Mutations in a minibinder designed against ribonuclease VapC

The target was ribonuclease VapC: MSPAVFVDANVPIYAAGGDHPLKEPCSRILRSVAEDPRPFVTDSEVLQELLHRYLAVGRWELGREVIRTFAEAMHGRIEPVESEDVLTASGLADHQPGVSARDLVHTAVMQRMGTGRIISADTDFDRIEGVERLDPARIGEWQPTISIGKG

The starting design was a minibinder of 63 residues: SEAERRARLRRIARRVLRRFRRAYGASPDVSDEDVDVVLDMAKELDPETLSDDELFEYLEAVL

Predicted complex (target, then binder):
Amino acid sequence: MSPAVFVDANVPIYAAGGDHPLKEPCSRILRSVAEDPRPFVTDSEVLQELLHRYLAVGRWELGREVIRTFAEAMHGRIEPVESEDVLTASGLADHQPGVSARDLVHTAVMQRMGTGRIISADTDFDRIEGVERLDPARIGEWQPTISIGKG
Amino acid sequence: SEAERRARLRRIARRVLRRFRRAYGASPDVSDEDVDVVLDMAKELDPETLSDDELFEYLEAVL
Repeated sequence: MSPAVFVDANVPIYAAGGDHPLKEPCSRILRSVAEDPRPFVTDSEVLQELLHRYLAVGRWELGREVIRTFAEAMHGRIEPVESEDVLTASGLADHQPGVSARDLVHTAVMQRMGTGRIISADTDFDRIEGVERLDPARIGEWQPTISIGKG
Repeated sequence: SEAERRARLRRIARRVLRRFRRAYGASPDVSDEDVDVVLDMAKELDPETLSDDELFEYLEAVL
């Protein structure tokens, strides 16, 4: 089994959103997660991000459903954010100007989990050493590399 | 200028947010923090390539 791949908040956001080039690729990613979450991981900060966003944008009825279905699809694969992760993120911040706190927290969780790949449309991850961003727009190129026990 | 481009983008984001909040029966008061949340999904966007209507539609799609 290859190391798990981290699923960022913009994946369910694009999948639930309106007409956008990333809607279909992100929908495909979520279908894969729902079929078998074992190759994937996310963290509770992603859930908080969704909560914050949908309340802020006035779309809570949609947000409630997005959070519920994403958490169900990711069952057993949602890592808590621990104080250790936040302290690691603060250390990363010393050398990562312009990277958001949330992205640094995700990076810290990834380091603790031993994973280096993140499915995200956020190009800020391209600036973080040790992190490989899997662009949803290029799903056909990287999806075959996500193993669930097949060669 | 960069400041003028940012101000334009933030103005349009406020219009989108007010529209959706009214549709949900929520307060139309939009904070700068609320605008930041919307624009987080638009970091790679070059607003000078789009009209105000096109920007509105783009921001609407990523809500």

The site on VapC included a helical stretch from His52 to Val57, followed by Gly58 and Arg59 in a loop. It also took in the helical residues Ile13 and Tyr14, a loop from Gly17 to His20, and the acidic pair Asp122 and Asp124. Every structure here was modelled, and every verdict on binding was a prediction drawn from those models, with nothing measured. Each trial was made on the best design so far, the incumbent.

Trial 1 put phenylalanine in place of Leu63, at the binder's C terminus. The starting design could not be placed reliably on the target, so the leucine had no assignable contacts. With this mutation applied, predicted binding was greatly enhanced, and the variant became the incumbent. Phe63 lay against the target's Ile13, Arg53, Tyr54 and Val57, and its backbone hydrogen-bonded to Arg59. The broad ring probably anchored the binder by filling a largely nonpolar patch.

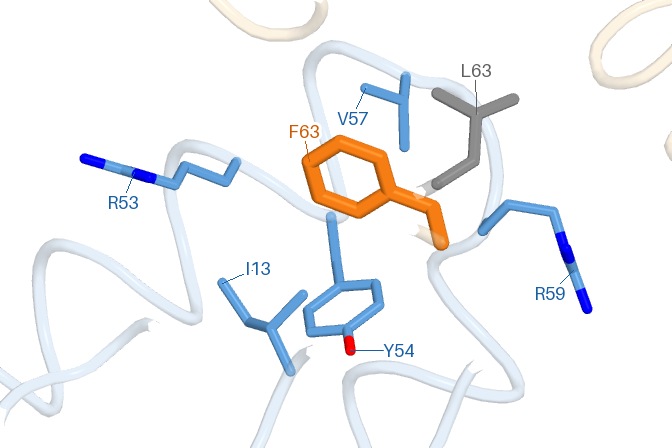
Phenylalanine (orange) in place of binder Leu63 (gray), with target Ile13, Arg53, Tyr54, Val57 and Arg59 in blue. In every panel, a dashed line is a polar contact in that particular model; some don't hold up in repeat predictions, and the text doesn't count them.

Trial 2 put histidine in place of Tyr24, asparagine in place of Asp34 and phenylalanine in place of Tyr58, one in each binder helix. The old residues had, respectively, rested against the target's Arg59, grazed its Ala56 and hydrogen-bonded to its His20. Modelled binding was enhanced by the set, and all three were carried forward. His24 stayed against target Arg59, Asn34 settled onto target Ala56, and Phe58 made no lasting contact. The binder's Arg21 also gained contact with target Val57 and Gly58, and its Glu33 with target His52. Removing a charge beside the target's alanine may have helped, but no mutation was isolated.

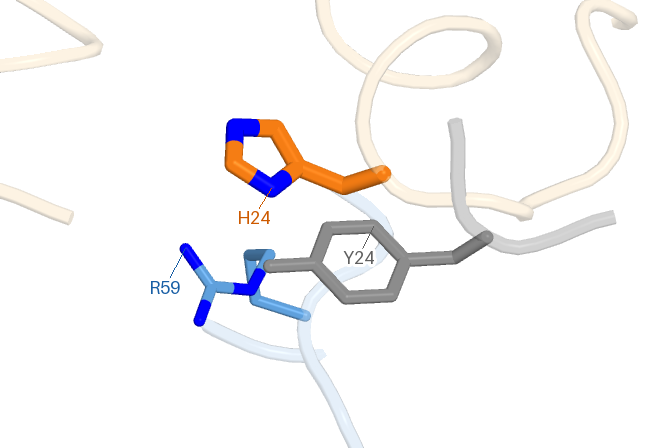
Histidine in place of binder Tyr24 beside target Arg59, with the old binder laid onto the new pose.

Trial 3 changed the binder's first helix, with valine in place of Leu17, leucine in place of Phe20 and tyrosine in place of His24. On the target, the old leucine had touched Val57, the phenylalanine Val57 and Arg59, and the histidine Arg59. Predicted binding suffered badly, and the incumbent stood. Val17 only brushed target Ala56, Leu20 kept target Val57 alone, and Tyr24 lay against target Arg59. The binder's Met41 and Glu44 gained contacts, but its Asp40 lost a salt bridge to target Arg53. The smaller side chains at 17 and 20 may have loosened this helix's hold.

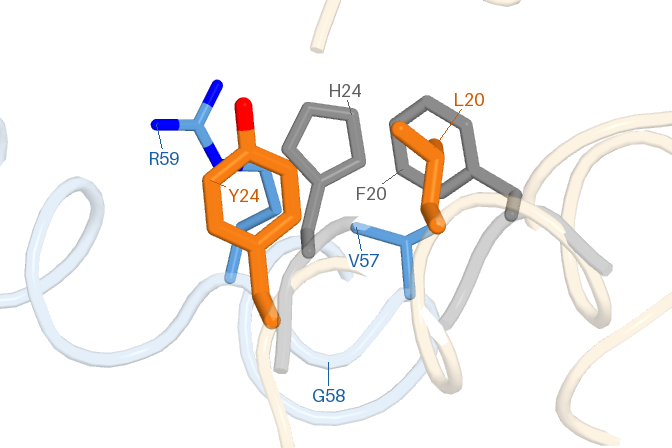
Leucine in place of binder Phe20 and tyrosine in place of His24, with target Val57, Gly58 and Arg59.

Trial 4 put glutamine in place of Glu33, histidine in place of Ala61 and isoleucine in place of Phe63. Glu33 had hydrogen-bonded to target His52. Ala61 had touched target His20 and shared a backbone hydrogen bond with target Gly18, while Phe63 had occupied the nonpolar patch. With these introduced, computed affinity fell, and none was kept. Gln33 lost the hydrogen bond, His61 kept the backbone bond but shifted to target Asp19, and Ile63 still reached the patch. The lost bond was one plausible cost among three simultaneous changes.

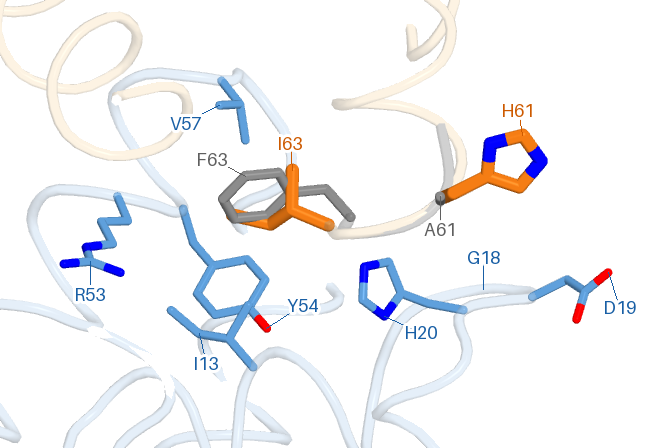
Isoleucine in place of binder Phe63 and histidine in place of Ala61, with target Ile13, Gly18, Asp19, His20, Arg53, Tyr54 and Val57.

Trial 5 put glutamine in place of Met41, which had leaned on the target's Arg53 from the binder's second helix. Predicted engagement of the target intensified, and this variant became the incumbent. Gln41 hydrogen-bonded to that arginine, while binder Glu44 gained a hydrogen bond to target Tyr14 and binder Phe58 met target His20. An amide can accept a hydrogen bond from arginine's charged tip, which likely suited this spot better than methionine's nonpolar contact.

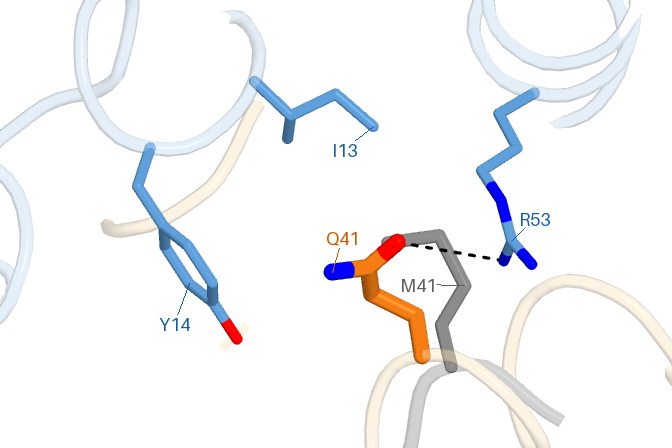
Glutamine in place of binder Met41, with target Ile13, Tyr14 and Arg53.

Trial 6 put valine in place of Arg21, isoleucine in place of Gln41 and phenylalanine in place of Val62. Arg21 had hydrogen-bonded to the target's backbone at Leu55 and Ala56, Gln41 had bonded to target Arg53, and Val62 had sat against target Tyr14 and His20. The variant was predicted to perform far worse than the incumbent. It had no dependable placement from which to read contacts. Two hydrogen-bonding side chains were gone and the new ring may have been crowded, but these effects could not be separated.

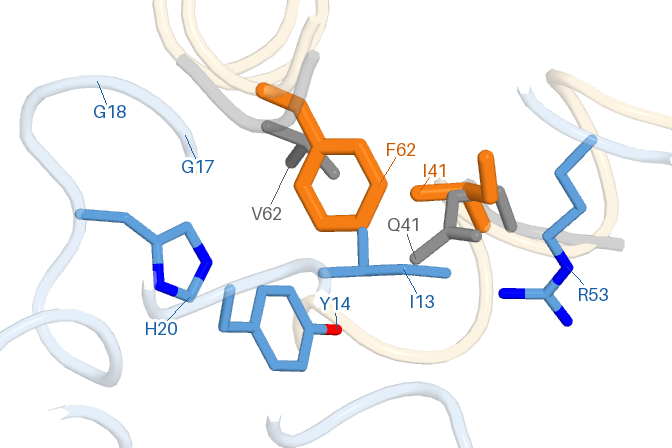
Phenylalanine in place of binder Val62 and isoleucine in place of Gln41, with target Ile13, Tyr14, Gly17, Gly18, His20 and Arg53.

Trial 7 put methionine in place of Val38, a second-helix residue that had only grazed the target's Val57. With this applied, expected binding was sharply reduced. Met38 made the same faint contact. The binder's Asn34 and Gln41 gained contacts, but its Phe20 and Arg21 left target Val57, and Arg21 lost its bond to target Leu55. The longer side chain may have pushed the first helix out of position.

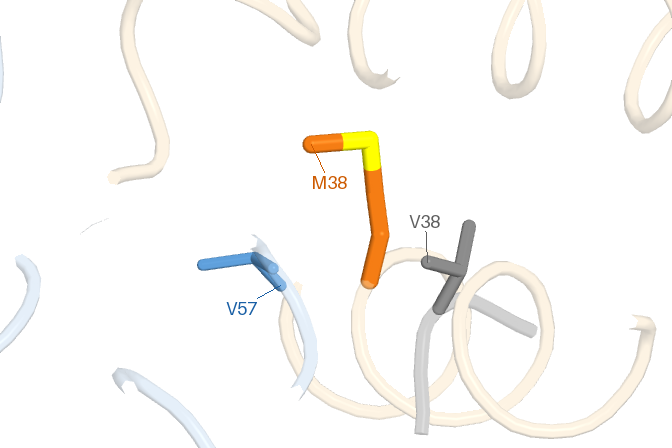
Methionine in place of binder Val38, with target Val57.

Trial 8 examined tyrosine in place of Gln41, the hydrogen-bond partner of the target's Arg53. Modelled binding was greatly diminished by it. Tyr41 spread over target Asn10, Ile13, Tyr14 and Arg53 without making that bond. Binder Glu44 lost its bonds to target Tyr14 and His20, and binder Phe58 also left that histidine. The ring's wider contact apparently did not repay the polar interactions it displaced.

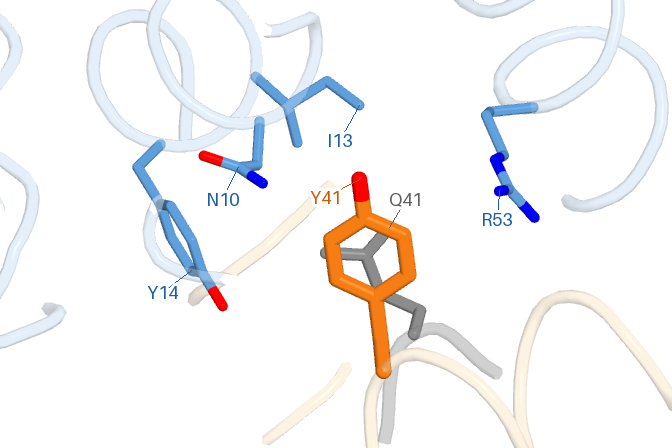
Tyrosine in place of binder Gln41, with target Asn10, Ile13, Tyr14 and Arg53.

Trial 9 put glutamine in place of Ala61, in the third helix, where the alanine had touched target His20 and bonded backbone to backbone with target Gly18. Predicted binding suffered severely, and the model no longer settled on a trustworthy complex. A longer side chain may have disturbed the close approach of the backbones. Size alone was an incomplete explanation, however, since histidine had preserved that bond in trial 4.

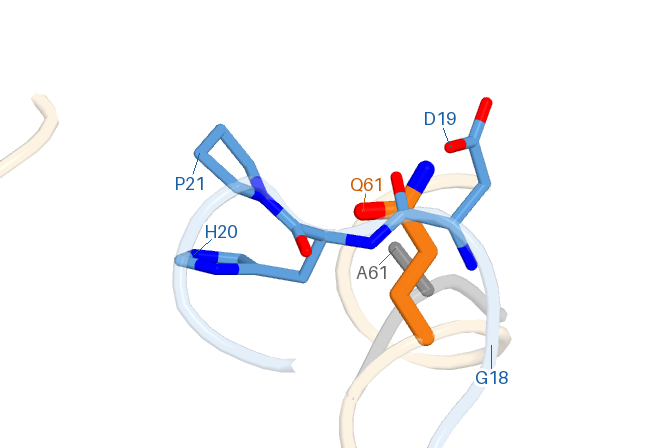
Glutamine in place of binder Ala61, laid onto the earlier design's pose, with target Gly18, Asp19, His20 and Pro21.

Trial 10 put leucine in place of Phe20, arginine in place of Lys43 and phenylalanine in place of Glu44. Phe20 had covered target Val57 and Arg59. In a binder loop, Lys43 had formed salt bridges with target Asp122 and Asp124, and Glu44 had bonded to target Tyr14 and His20. With these introduced, computed affinity fell steeply. Leu20 made only glancing contacts, and binder Arg21 lost much of its hold. Arg43 kept the bridges but came near the target's like-charged Arg102. Phe44 traded hydrogen bonds for contact with target Tyr14, His20, Pro21 and Leu22. Any of these could have outweighed the contacts gained by binder His24 and Gln41.

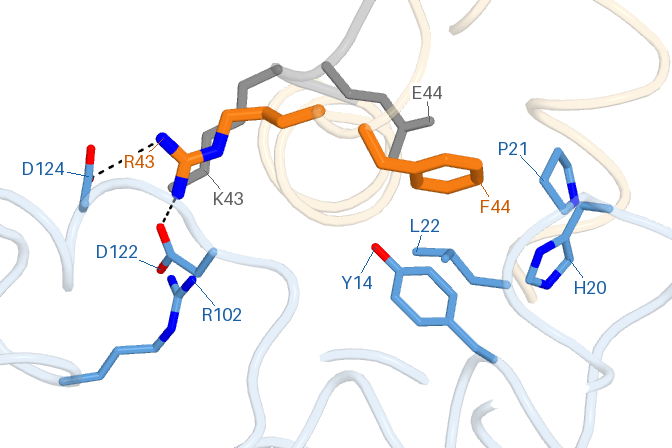
Phenylalanine in place of binder Glu44 and arginine in place of Lys43, with target Tyr14, His20, Pro21, Leu22, Arg102, Asp122 and Asp124.

Trial 11 put aspartate in place of Arg21, which had lain across the target's Val57 and Gly58 and bonded to its backbone at Leu55 and Ala56. Predicted engagement waned drastically, leaving no reliable bound arrangement. Backbone carbonyls at the end of a helix favor hydrogen-bond donors and positive charge, so a short, negative side chain was probably a poor match.

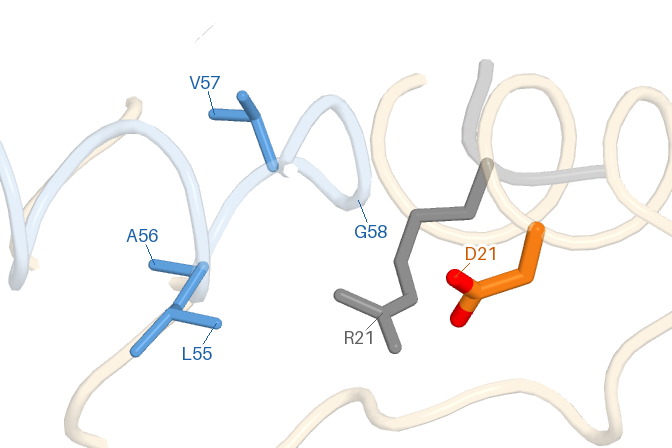
Aspartate in place of binder Arg21, laid onto the earlier design's pose, with target Leu55, Ala56, Val57 and Gly58.

Trial 12 put proline in place of Glu33, isoleucine in place of Val38 and leucine in place of Val62. The old residues had, respectively, bonded to the target's His52, brushed its Val57, and rested on its Tyr14 and His20. In the model, the variant performed far worse than the incumbent, and its position on the target was uncertain. Proline could have strained the second helix, or either larger side chain could have caused crowding, but there were no contacts to settle the question.

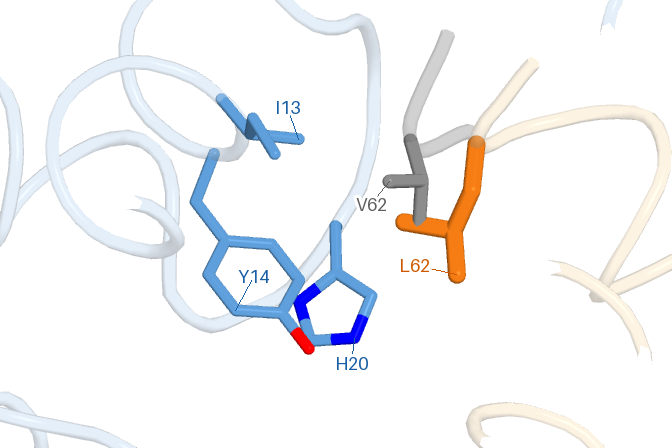
Leucine in place of binder Val62, laid onto the earlier design's pose, with target Ile13, Tyr14 and His20.

Trial 13 put leucine back in place of Phe63, whose ring had touched the target's Ile13, Arg53, Tyr54 and Val57. With this applied, predicted binding was greatly reduced. Leu63 kept only the backbone bond to target Arg59. Binder Phe20 and Arg21 slipped off target Val57, although binder Asn34 and Gln41 found new backbone partners. As in trial 1, the ring seemed to seat the wider interface as well as fill its own patch.

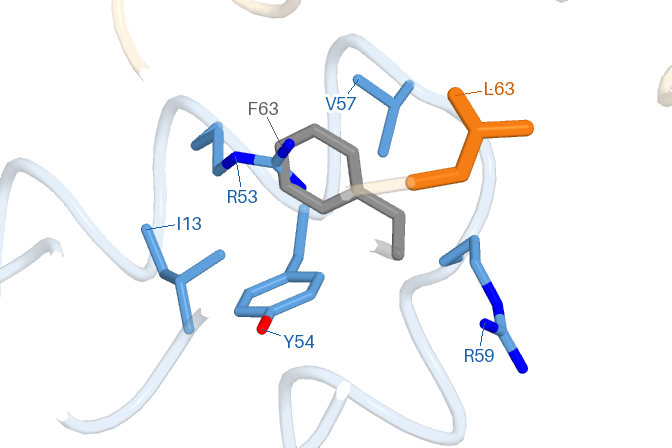
Leucine in place of binder Phe63, with target Ile13, Arg53, Tyr54, Val57 and Arg59.

Trial 14 examined tyrosine in place of Phe20, which had lain against the target's Val57 and Arg59. Modelled binding was essentially unaffected, and the incumbent was retained. Tyr20 touched and hydrogen-bonded to the arginine but left the valine, and binder Phe63 lost contact with target Arg53. The new bond may have roughly offset the lost packing.

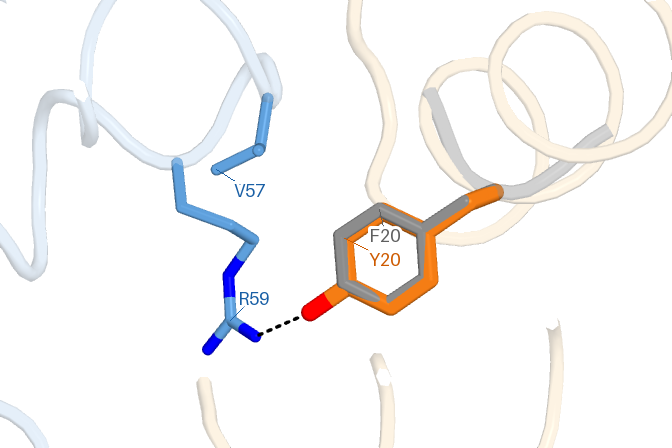
Tyrosine in place of binder Phe20, with target Val57 and Arg59.

Trial 15 put tryptophan in place of Val37, which had nestled against the target's His52, Arg53 and Ala56 from the second helix. Predicted binding suffered heavily, and no credible docked structure remained. The binder and target helices probably met too closely here to admit so large a ring.

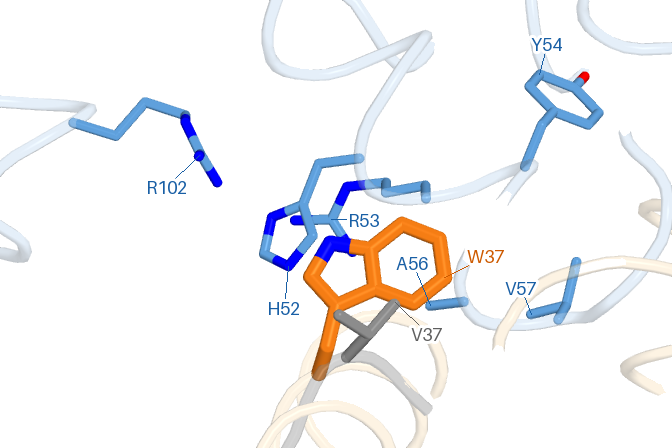
Tryptophan in place of binder Val37, laid onto the earlier design's pose, with target His52, Arg53, Tyr54, Ala56, Val57 and Arg102.

Trial 16 put valine alone in place of Arg21, the residue that had bonded to the target's backbone at Leu55 and Ala56 and touched its Val57 and Gly58. With this introduced, computed affinity fell. Val21 kept only the contact with target Val57, which suggested that the hydrogen bonds mattered. The loss was milder than with aspartate, perhaps because valine brought no negative charge. It was also milder than in trial 6, implicating one or both of the other mutations there.

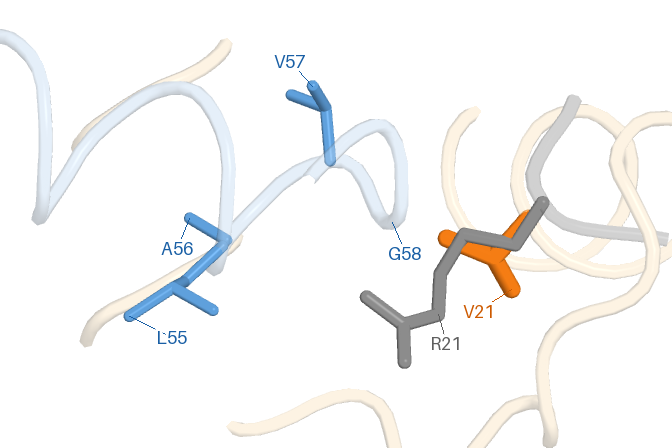
Valine in place of binder Arg21, with target Leu55, Ala56, Val57 and Gly58.

The best design overall came from trial 5 and carried His24, Asn34, Gln41, Phe58 and Phe63. It had a confidently modelled interface and was predicted to bind far better than the start. Its sequence was: SEAERRARLRRIARRVLRRFRRAHGASPDVSDENVDVVLDQAKELDPETLSDDELFEFLEAVF

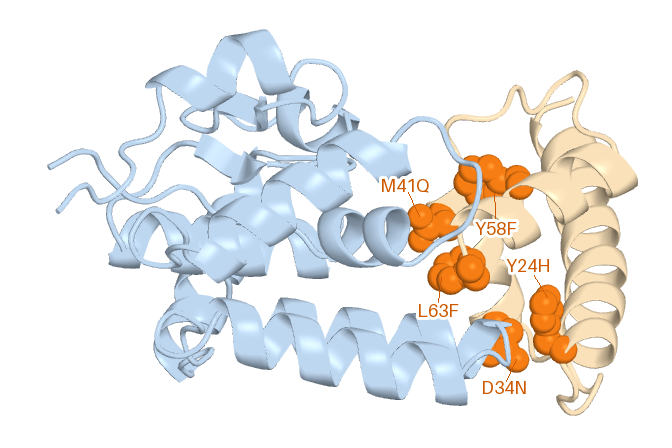
The whole final complex, with the target pale blue, the binder pale orange and the side chains that differ from the start as orange spheres.

The predictions favored a nonpolar anchor supported by well-placed hydrogen bonds. Single mutations made the clearest case for three binder residues: Phe63 on the target's Ile13, Arg53, Tyr54 and Val57, Gln41 bonding to its Arg53, and Arg21 bonding to its backbone at Leu55 and Ala56. They also favored keeping the binder's compact Val37, Val38 and Ala61, and accepted either phenylalanine or tyrosine at position 20. Evidence was weaker for binder Glu33, Lys43 and Glu44, which made polar contacts but were changed only in groups, and the salt bridge from binder Asp40 was never tested directly.

The choices to avoid in the binder, on these predictions, were leucine at 63, an acidic or short nonpolar residue at 21, tyrosine at 41, and the larger side chains tried at 37, 38 and 61. Variants that gained surface contact at the expense of existing hydrogen bonds were modelled as weaker binders.